Nanobody edits against an SDR-like Ig domain-containing protein

The target was an SDR-like Ig domain-containing protein from an unclassified Microbacterium, possibly just one domain of it: MVGVTSITGPTPGGQLTVGDVATLKGTWDATAANPQPGEAFTIGLPAQFDFPEAITFPLWGVDDNGDPISYGTCITDPATSVATCTLSDAVAGRIDISGTWEFDIEAVEATELKAVEFDLNGAKVPRCGPAPVSRSRGRRRW

The starting nanobody, numbered sequentially along its chain, was: QVQLVESGGGLVQVGGSLRLSCVVSGSVSSYYNIGWYRQAPGKRREMVADISYSGTTLYAGSVKGRFTISRDNAKKTSYLQMNNVKPEDTGVYYCRLYSRGDYWGQGTQVTVSS

Co-folded model of the target and the binder:
């Protein structure tokens, strides 16, 4: 199970406009699955967002003591607007594992939609705001 | 090329405080995450703290409440404030940069003495 929990722009609670960088946060939960090393899940961004650039970072979760542990590696890809998180050997023989993920994303296209659609491991999931809006400036002449 | 240089290590008494710095230089993007790791003699390198570009922090249970990770993006620097240090905090501390690549510093020695 992969889910989005928040999109937070430069101003908490504020609007996003094209050019803003926001933090996209979410969850992953393999409790009902039998996760295997080398399996992966993906996060596809809607057209309104892209990754500012490629990064690689740990897929954080918690161990039996509640301490942070890496269960894999995430890679973002601006060319495809997809992040891929691949499970490591740390998941072998474990059940009931879960964690969180976060990525910086850039607003690249405005929308009037109240929700934008993320592709969470192949499932299209609408996420209510903040979605990027058109930048409104005072008109010079009209 | 990306370089990471740790500093601030040294000898500190049990219960004392020490502040480590990691300066990032070279052709690095603006969007990177930073981790601090440590390695005691005869042990594997372990995560101590992590801070995302947006400032979200994560701590190993053994240091939570005693250590604070921070960053100054304008100076391309991360800090690890170590308070109430214990003998088990002795080791070489490394910073790690998560960006287009995965980069490590050379390490700085911390020795906690009684």
């Amino acid at each position: 199970m992969v889910g989005v929990t928040s999109i937070t722009g430069p101003t908490p609670g504020g609007q996003l406009t094209v050019g803003d960088v926001a933090t996209l946060k979410g969850t992953w939960d393999a409790t009902a699955a039998n996760p295997q090393p080398g399996e992966a899940f993906t996060i596809g961004l809607p057209a309104q967002f892209d990754f500012p650039e490629a990064i690689t970072f740990p897929l954080w979760g918690v161990d039996d003591n509640g301490d942070p542990i890496s269960y894999g590696t995430c890679i973002t890809d601006p060319a495809t607007s997809v992040a891929t998180c691949t499970l490591s050997d740390a998941v072998a023989g474990r059940i009931d594992i879960s964690g969180t993920w976060e990525f910086d994303i850039e607003a690249v296209e405005a929308t009037e939609l109240k929700a934008v659609e993320f592709d969470l491991n192949g499932a299209k999931v609408p996420r209510c705001g903040p979605a990027p809006v058109s930048r409104s400036r005072g008109r010079r002449r009209w | 090329q990306v370089q990471l240089v740790e500093s601030g290590g040294g000898l500190v008494q049990v219960g004392g405080s020490l502040r480590l710095s990691c300066v990032v230089s070279g052709s690095v993007s603006s969007y990177y995450n930073i981790g601090w790791y440590r390695q005691a003699p005869g042990k594997r390198r372990e995560m101590v703290a992590d801070i995302s570009y947006s400032g979200t922090t994560l701590y190993a249970g053994s240091v939570k409440g005693r250590f604070t990770i921070s960053r100054d993006n304008a100076k391309k620097t991360s800090y690890l404030q170590m308070n109430n240090v214990k003998p088990e905090d002795t080791g070489v501390y490394y910073c790690r940069l998560y960006s287009r690549g995965d980069y490590w510093g050379q390490g700085t020695q911390v020795t906690v003495s009684s």

All structures and effects on binding described here were computed with a model, and none was measured.

The first trial made Y53W in CDR2, where the tyrosine lay against the target's D104. The mutation compromised predicted affinity, and the starting design stayed as the baseline. The variant could not be placed on the target with confidence, so the reason is uncertain. A large indole may simply have been a poor neighbour for a carboxylate.

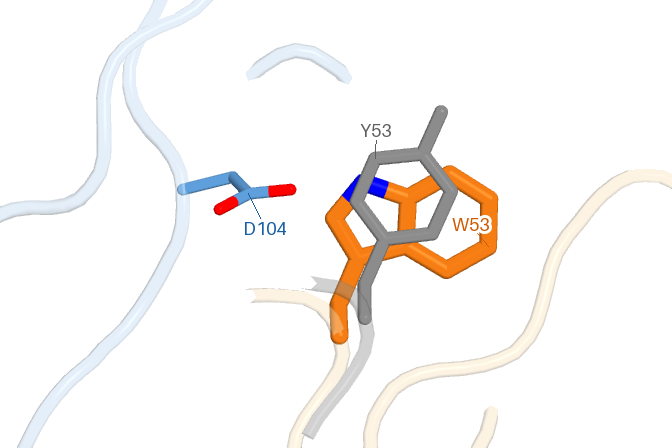
Y53W is shown beside the target's D104, with the old side chain in gray, the new one in orange and target residues in blue. Here and below, any dashes link polar atoms that lie close in one sampled model; a bond that most other predictions lack is treated as absent in the text.

Next came S54K, also in CDR2. The serine rested on the target's T23 and hydrogen-bonded to its E102. In the model this edit seemed to hurt binding, and it was dropped. No reliable complex emerged. Lysine might look like a natural partner for a glutamate, but its long side chain probably could not reproduce the close hydrogen bond of a small hydroxyl.

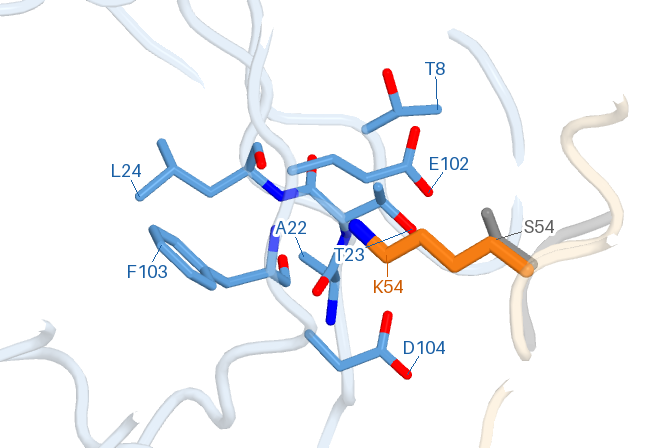
S54K is laid onto the earlier design's pose, among target residues including T23, E102 and D104.

The third trial combined N33Y in CDR1 with Y59L in CDR2. The binder's N33 only grazed the target's F57, and its Y59 only grazed the target's P68. Predicted binding was stronger than the baseline's, and both edits were carried forward. The new Y33 packed against the target's F57, P58 and E102 and hydrogen-bonded to the backbone of E102, while L59 remained peripheral. The surrounding contacts shifted too: the binder's M47 moved from the target's W60 to I69, its D50 reached P58, and its S30 made a backbone hydrogen bond with E53. A ring filling underused space beside a phenylalanine and a proline was an attractive explanation, though this trial alone could not divide the credit.

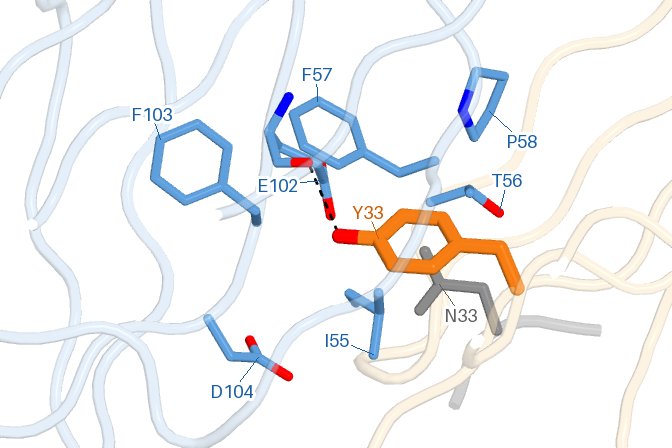
N33Y is shown with target residues including F57, P58 and E102.

The fourth trial paired Y98L with R100Q in CDR3. The binder's Y98 lay across the target's T56, F57 and P58, and its R100 formed a salt bridge with the target's E53. Together the mutations severely compromised predicted affinity, and neither was kept. The model found no convincing arrangement of the two proteins. An aromatic face and a positive charge had gone at once, and either loss could have been responsible.

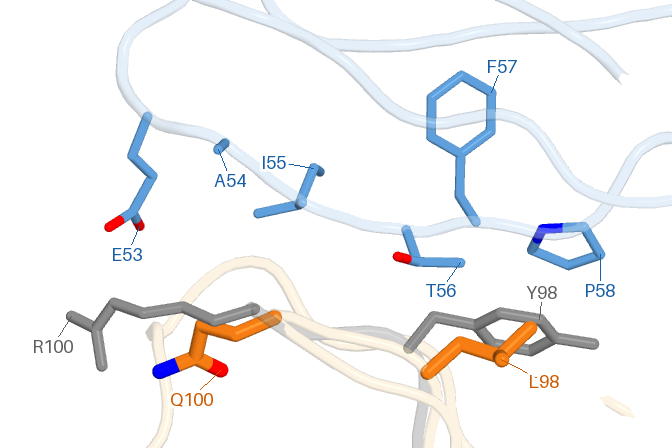
Y98L and R100Q are shown along the target stretch from E53 to P58.

Y98L was then tried alone, removing the ring from the target's T56, F57 and P58 while leaving the arginine in place. It appeared to hurt modelled binding badly and was discarded. Again there was no trustworthy placement. The leucine was therefore enough for a large loss, which left the importance of R100 unresolved. Leucine is hydrophobic, but it probably could not match the broad, flat surface that tyrosine offered to this strand.

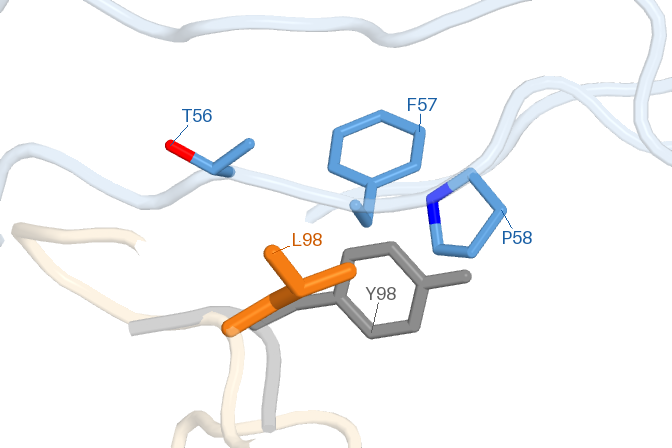
Y98L is shown beside the target's T56, F57 and P58.

The sixth trial, Y33N, restored the original asparagine while retaining L59. The tyrosine had been in contact with the target's F57, P58 and E102. This variant was predicted to bind far more weakly than the baseline, so Y33 stayed. The asparagine merely brushed the target's I55 and F57, and the binder's M47 slipped back from I69 to W60. With position 33 isolated, the result supported the idea that this part of the target needed the coverage of a ring, which a short amide could not give.

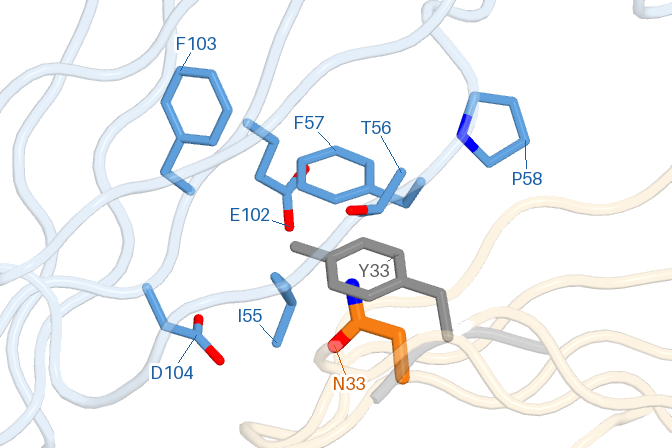
Y33N is shown with target residues including I55, F57, P58 and E102.

L58Y followed in CDR2, replacing a leucine that sat against the target's W60 and P68. The mutation sharply reduced predicted affinity and was rejected. The tyrosine still touched both residues, but elsewhere the binder lost the contacts of M47 with the target's I69, D50 with P58, and the S30 backbone with E53. Perhaps the larger side chain altered how the whole nanobody sat. A neighbouring tryptophan and proline were evidently no guarantee that a ring would fit better.

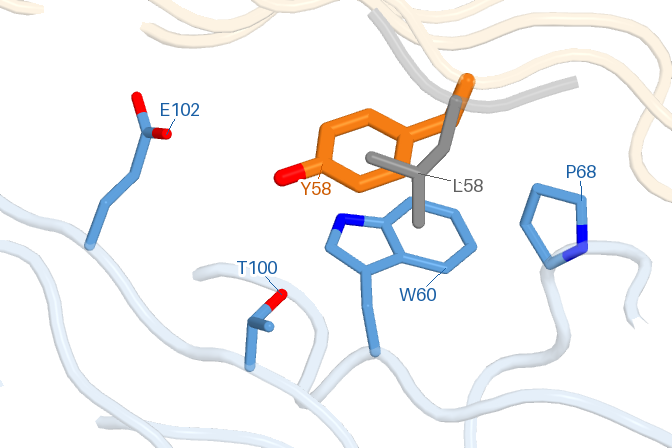
L58Y is shown with the target's W60, P68, T100 and E102.

The eighth trial was Y53A, at a tyrosine that by now only skimmed the target's D104. The computed result pointed to poorer binding, and the baseline was unchanged. Alanine made no lasting contact with the target, and the binder's Y31 lost its packing on the target's V21, P52 and D104. The tyrosine may have mattered indirectly, by helping to position CDR1. Since tryptophan had also fared worse, bulk alone did not describe what this position needed.

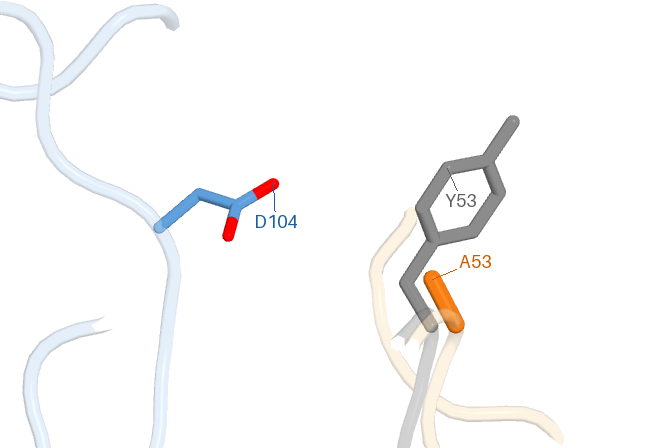
Y53A is shown beside the target's D104.

The ninth trial put L58Y and Y98L together, changing the binder's contact with the target's W60 and P68 and its contact with T56, F57 and P58. Predicted binding was weaker than the baseline's, and the pair was set aside. This time the complex could be modelled, and both new side chains touched the same residues as the old ones, although the binder's M47 again left the target's I69. The loss was smaller than with either edit alone, which the contacts did not explain. It did show that leucine at 98 could reach the strand, so any shortcoming probably lay in the quality of its packing.

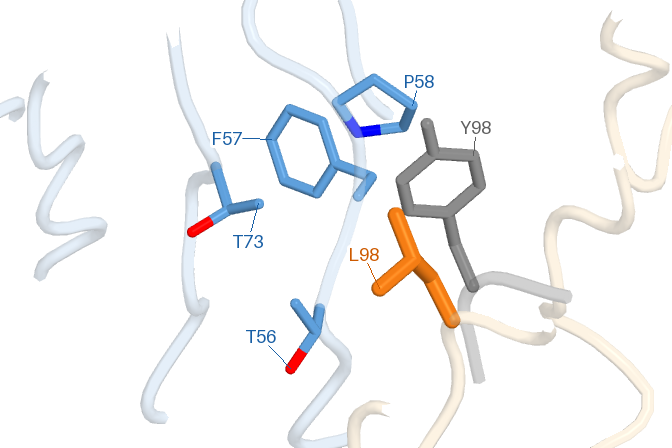
Y98L, one of this trial's edits, is shown with the target's T56, F57, P58 and T73.

The tenth trial joined Y33F with S99D. The binder's Y33 packed on the target's F57, P58 and E102 and hydrogen-bonded to the E102 backbone, while S99 in CDR3 paired backbone to backbone with the target's T56. The two mutations boosted predicted affinity and became part of the baseline. F33 gave up the hydrogen bond but kept the packing and extended it to the target's W60. D99 made the same backbone bonds as the serine had. The visible change was thus at 33, though the two edits had not been separated.

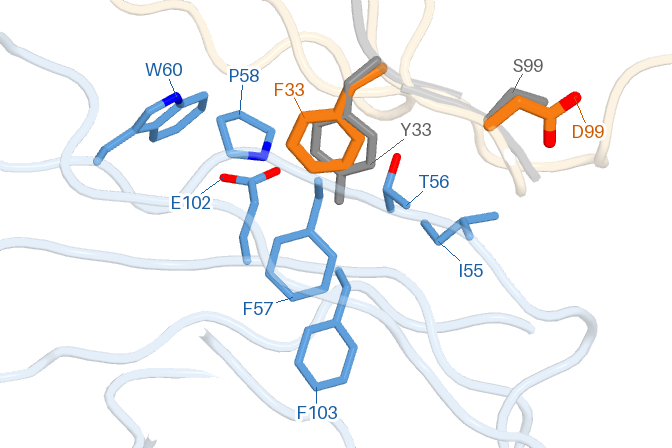
Y33F and S99D are shown with target residues including T56, F57, P58, W60 and E102.

L59Y then returned the binder's position 59 to tyrosine. The leucine there had only a glancing contact with the target's P68. The reversion seemed to hurt computed binding, so L59 was retained. Tyrosine was just as marginal at the interface, and the contacts offered no explanation. An effect on the conformation of the nanobody itself was possible.

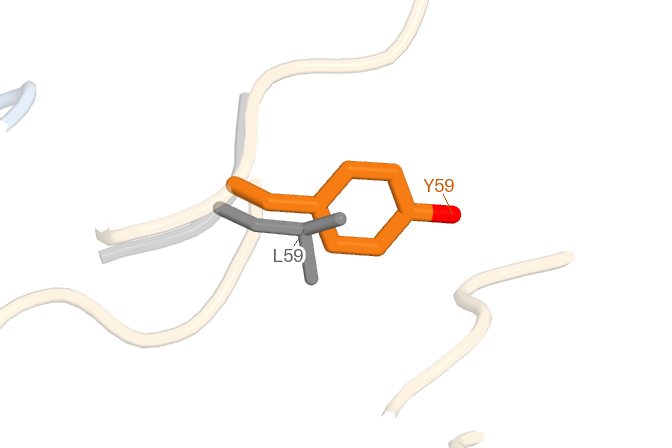
L59Y is shown with no target residue close enough to be drawn.

The twelfth trial, D99S, restored serine where the aspartate was making backbone hydrogen bonds with the target's T56. This variant was predicted to bind more strongly than the baseline and replaced it. The backbone pairing persisted, and the binder's G101 added another backbone hydrogen bond to the target's T56, while the binder's S52 and T56 lost some packing on the target's E102. A small neutral side chain may have let CDR3 settle more closely, without bringing extra negative charge to an acidic surface. The result also isolated Y33F, now the only difference from the design of the third trial. Phenylalanine was favored over tyrosine even without the hydroxyl's hydrogen bond.

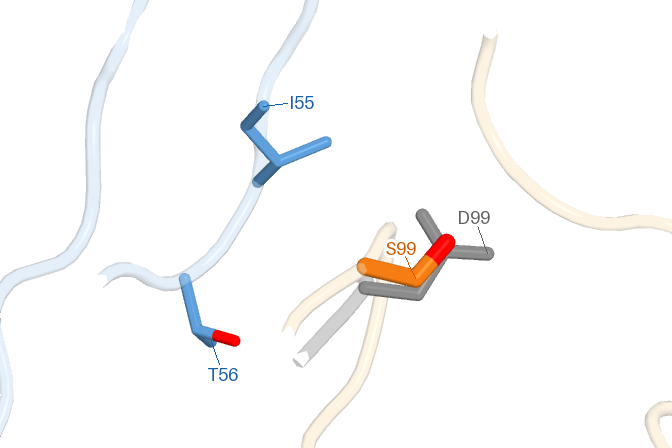
D99S is shown with the target's I55 and T56.

The next trial combined S30N in CDR1 with D50M in CDR2. The binder's S30 hydrogen-bonded to the target's E53, and its D50 packed on the target's P58 and W60 and hydrogen-bonded to W60. The mutations greatly compromised predicted affinity and were not kept. N30 had no steady contact, although the binder's S29 picked up a bond to E53. M50 still touched W60 but lost both the hydrogen bond and P58, and the binder's F33 and T56 came away from W60 as well. The short polar residues may have held a geometry that the longer ones disturbed, but the blame could not be assigned to either edit.

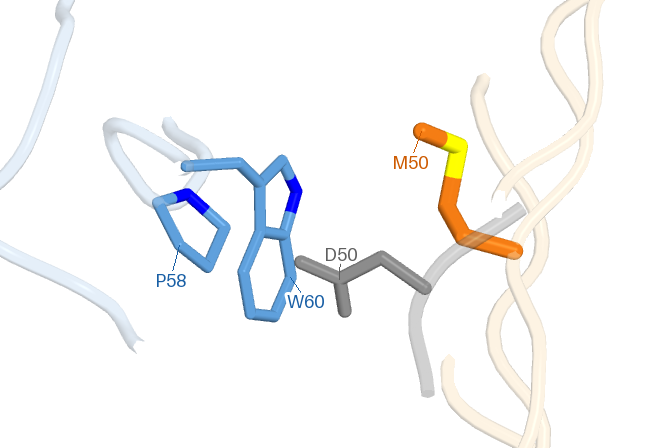
D50M, one of this trial's edits, is shown with the target's P58 and W60.

F33N and Y98L were then made together. Both binder rings lay on the target's F57 and P58, with F33 also reaching W60 and E102, and Y98 reaching T56. The pair appeared to hurt modelled binding severely and was discarded. No dependable complex was obtained, consistent with the earlier losses on removing either ring from this patch.

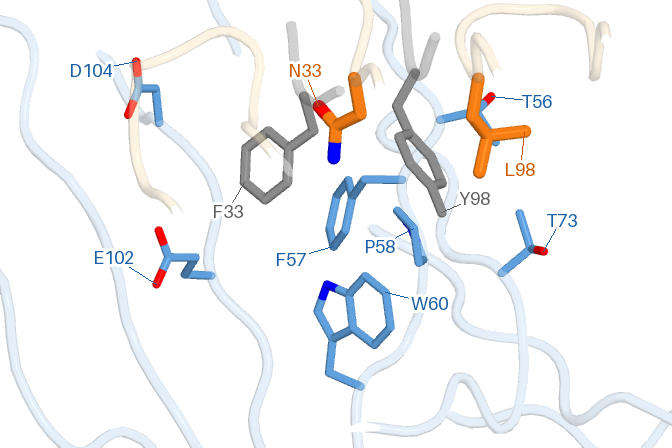
F33N and Y98L are shown with target residues including T56, F57, P58, W60 and E102.

The fifteenth trial paired L59Y with Y98L, changing the binder's slight contact with the target's P68 and its packing on T56, F57 and P58. Predicted binding was far weaker than the baseline's, and neither edit was adopted. The model could not settle on a placement. Each edit had been unfavorable alone, and the size of the drop resembled that of Y98L by itself.

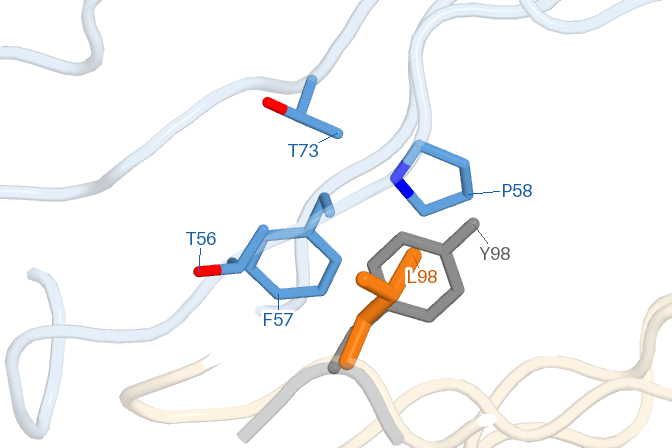
Y98L, one of this trial's edits, is shown with the target's T56, F57, P58 and T73.

The best design overall came from the twelfth trial and differed from the start only by N33F and Y59L. It was predicted to bind far better than the start, although its modelled interface was only moderately confident.

Its sequence was: QVQLVESGGGLVQVGGSLRLSCVVSGSVSSYYFIGWYRQAPGKRREMVADISYSGTTLLAGSVKGRFTISRDNAKKTSYLQMNNVKPEDTGVYYCRLYSRGDYWGQGTQVTVSS

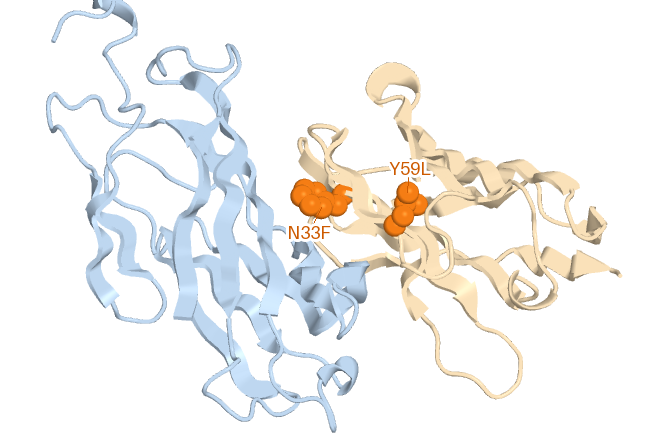
The whole final complex is shown with the target in pale blue, the binder in pale orange and the side chains that differ from the start as orange spheres.

The predictions favored a binder that covered the target's F57 and P58 with two aromatic rings: phenylalanine at 33, which also reached W60, and tyrosine at 98. Beside them, leucine suited binder position 58 against the target's W60 and P68, and serine suited position 99, where CDR3 paired with the backbone of the target's T56. Tyrosine at 53 and leucine at 59 were also preferred, despite little direct contact.

Around that core, the favored design used small polar side chains, with the binder's S52, S54 and T56 bonding to the target's E102, its D50 to W60 and its S30 to E53. The binder's R100 added a salt bridge to E53. Of these, only S54 was tested alone. The predictions argued against losing either central ring, placing tyrosine at 58 or 59, lysine at 54, aspartate at 99, or tryptophan or alanine at 53, and against changing S30 and D50 together to asparagine and methionine.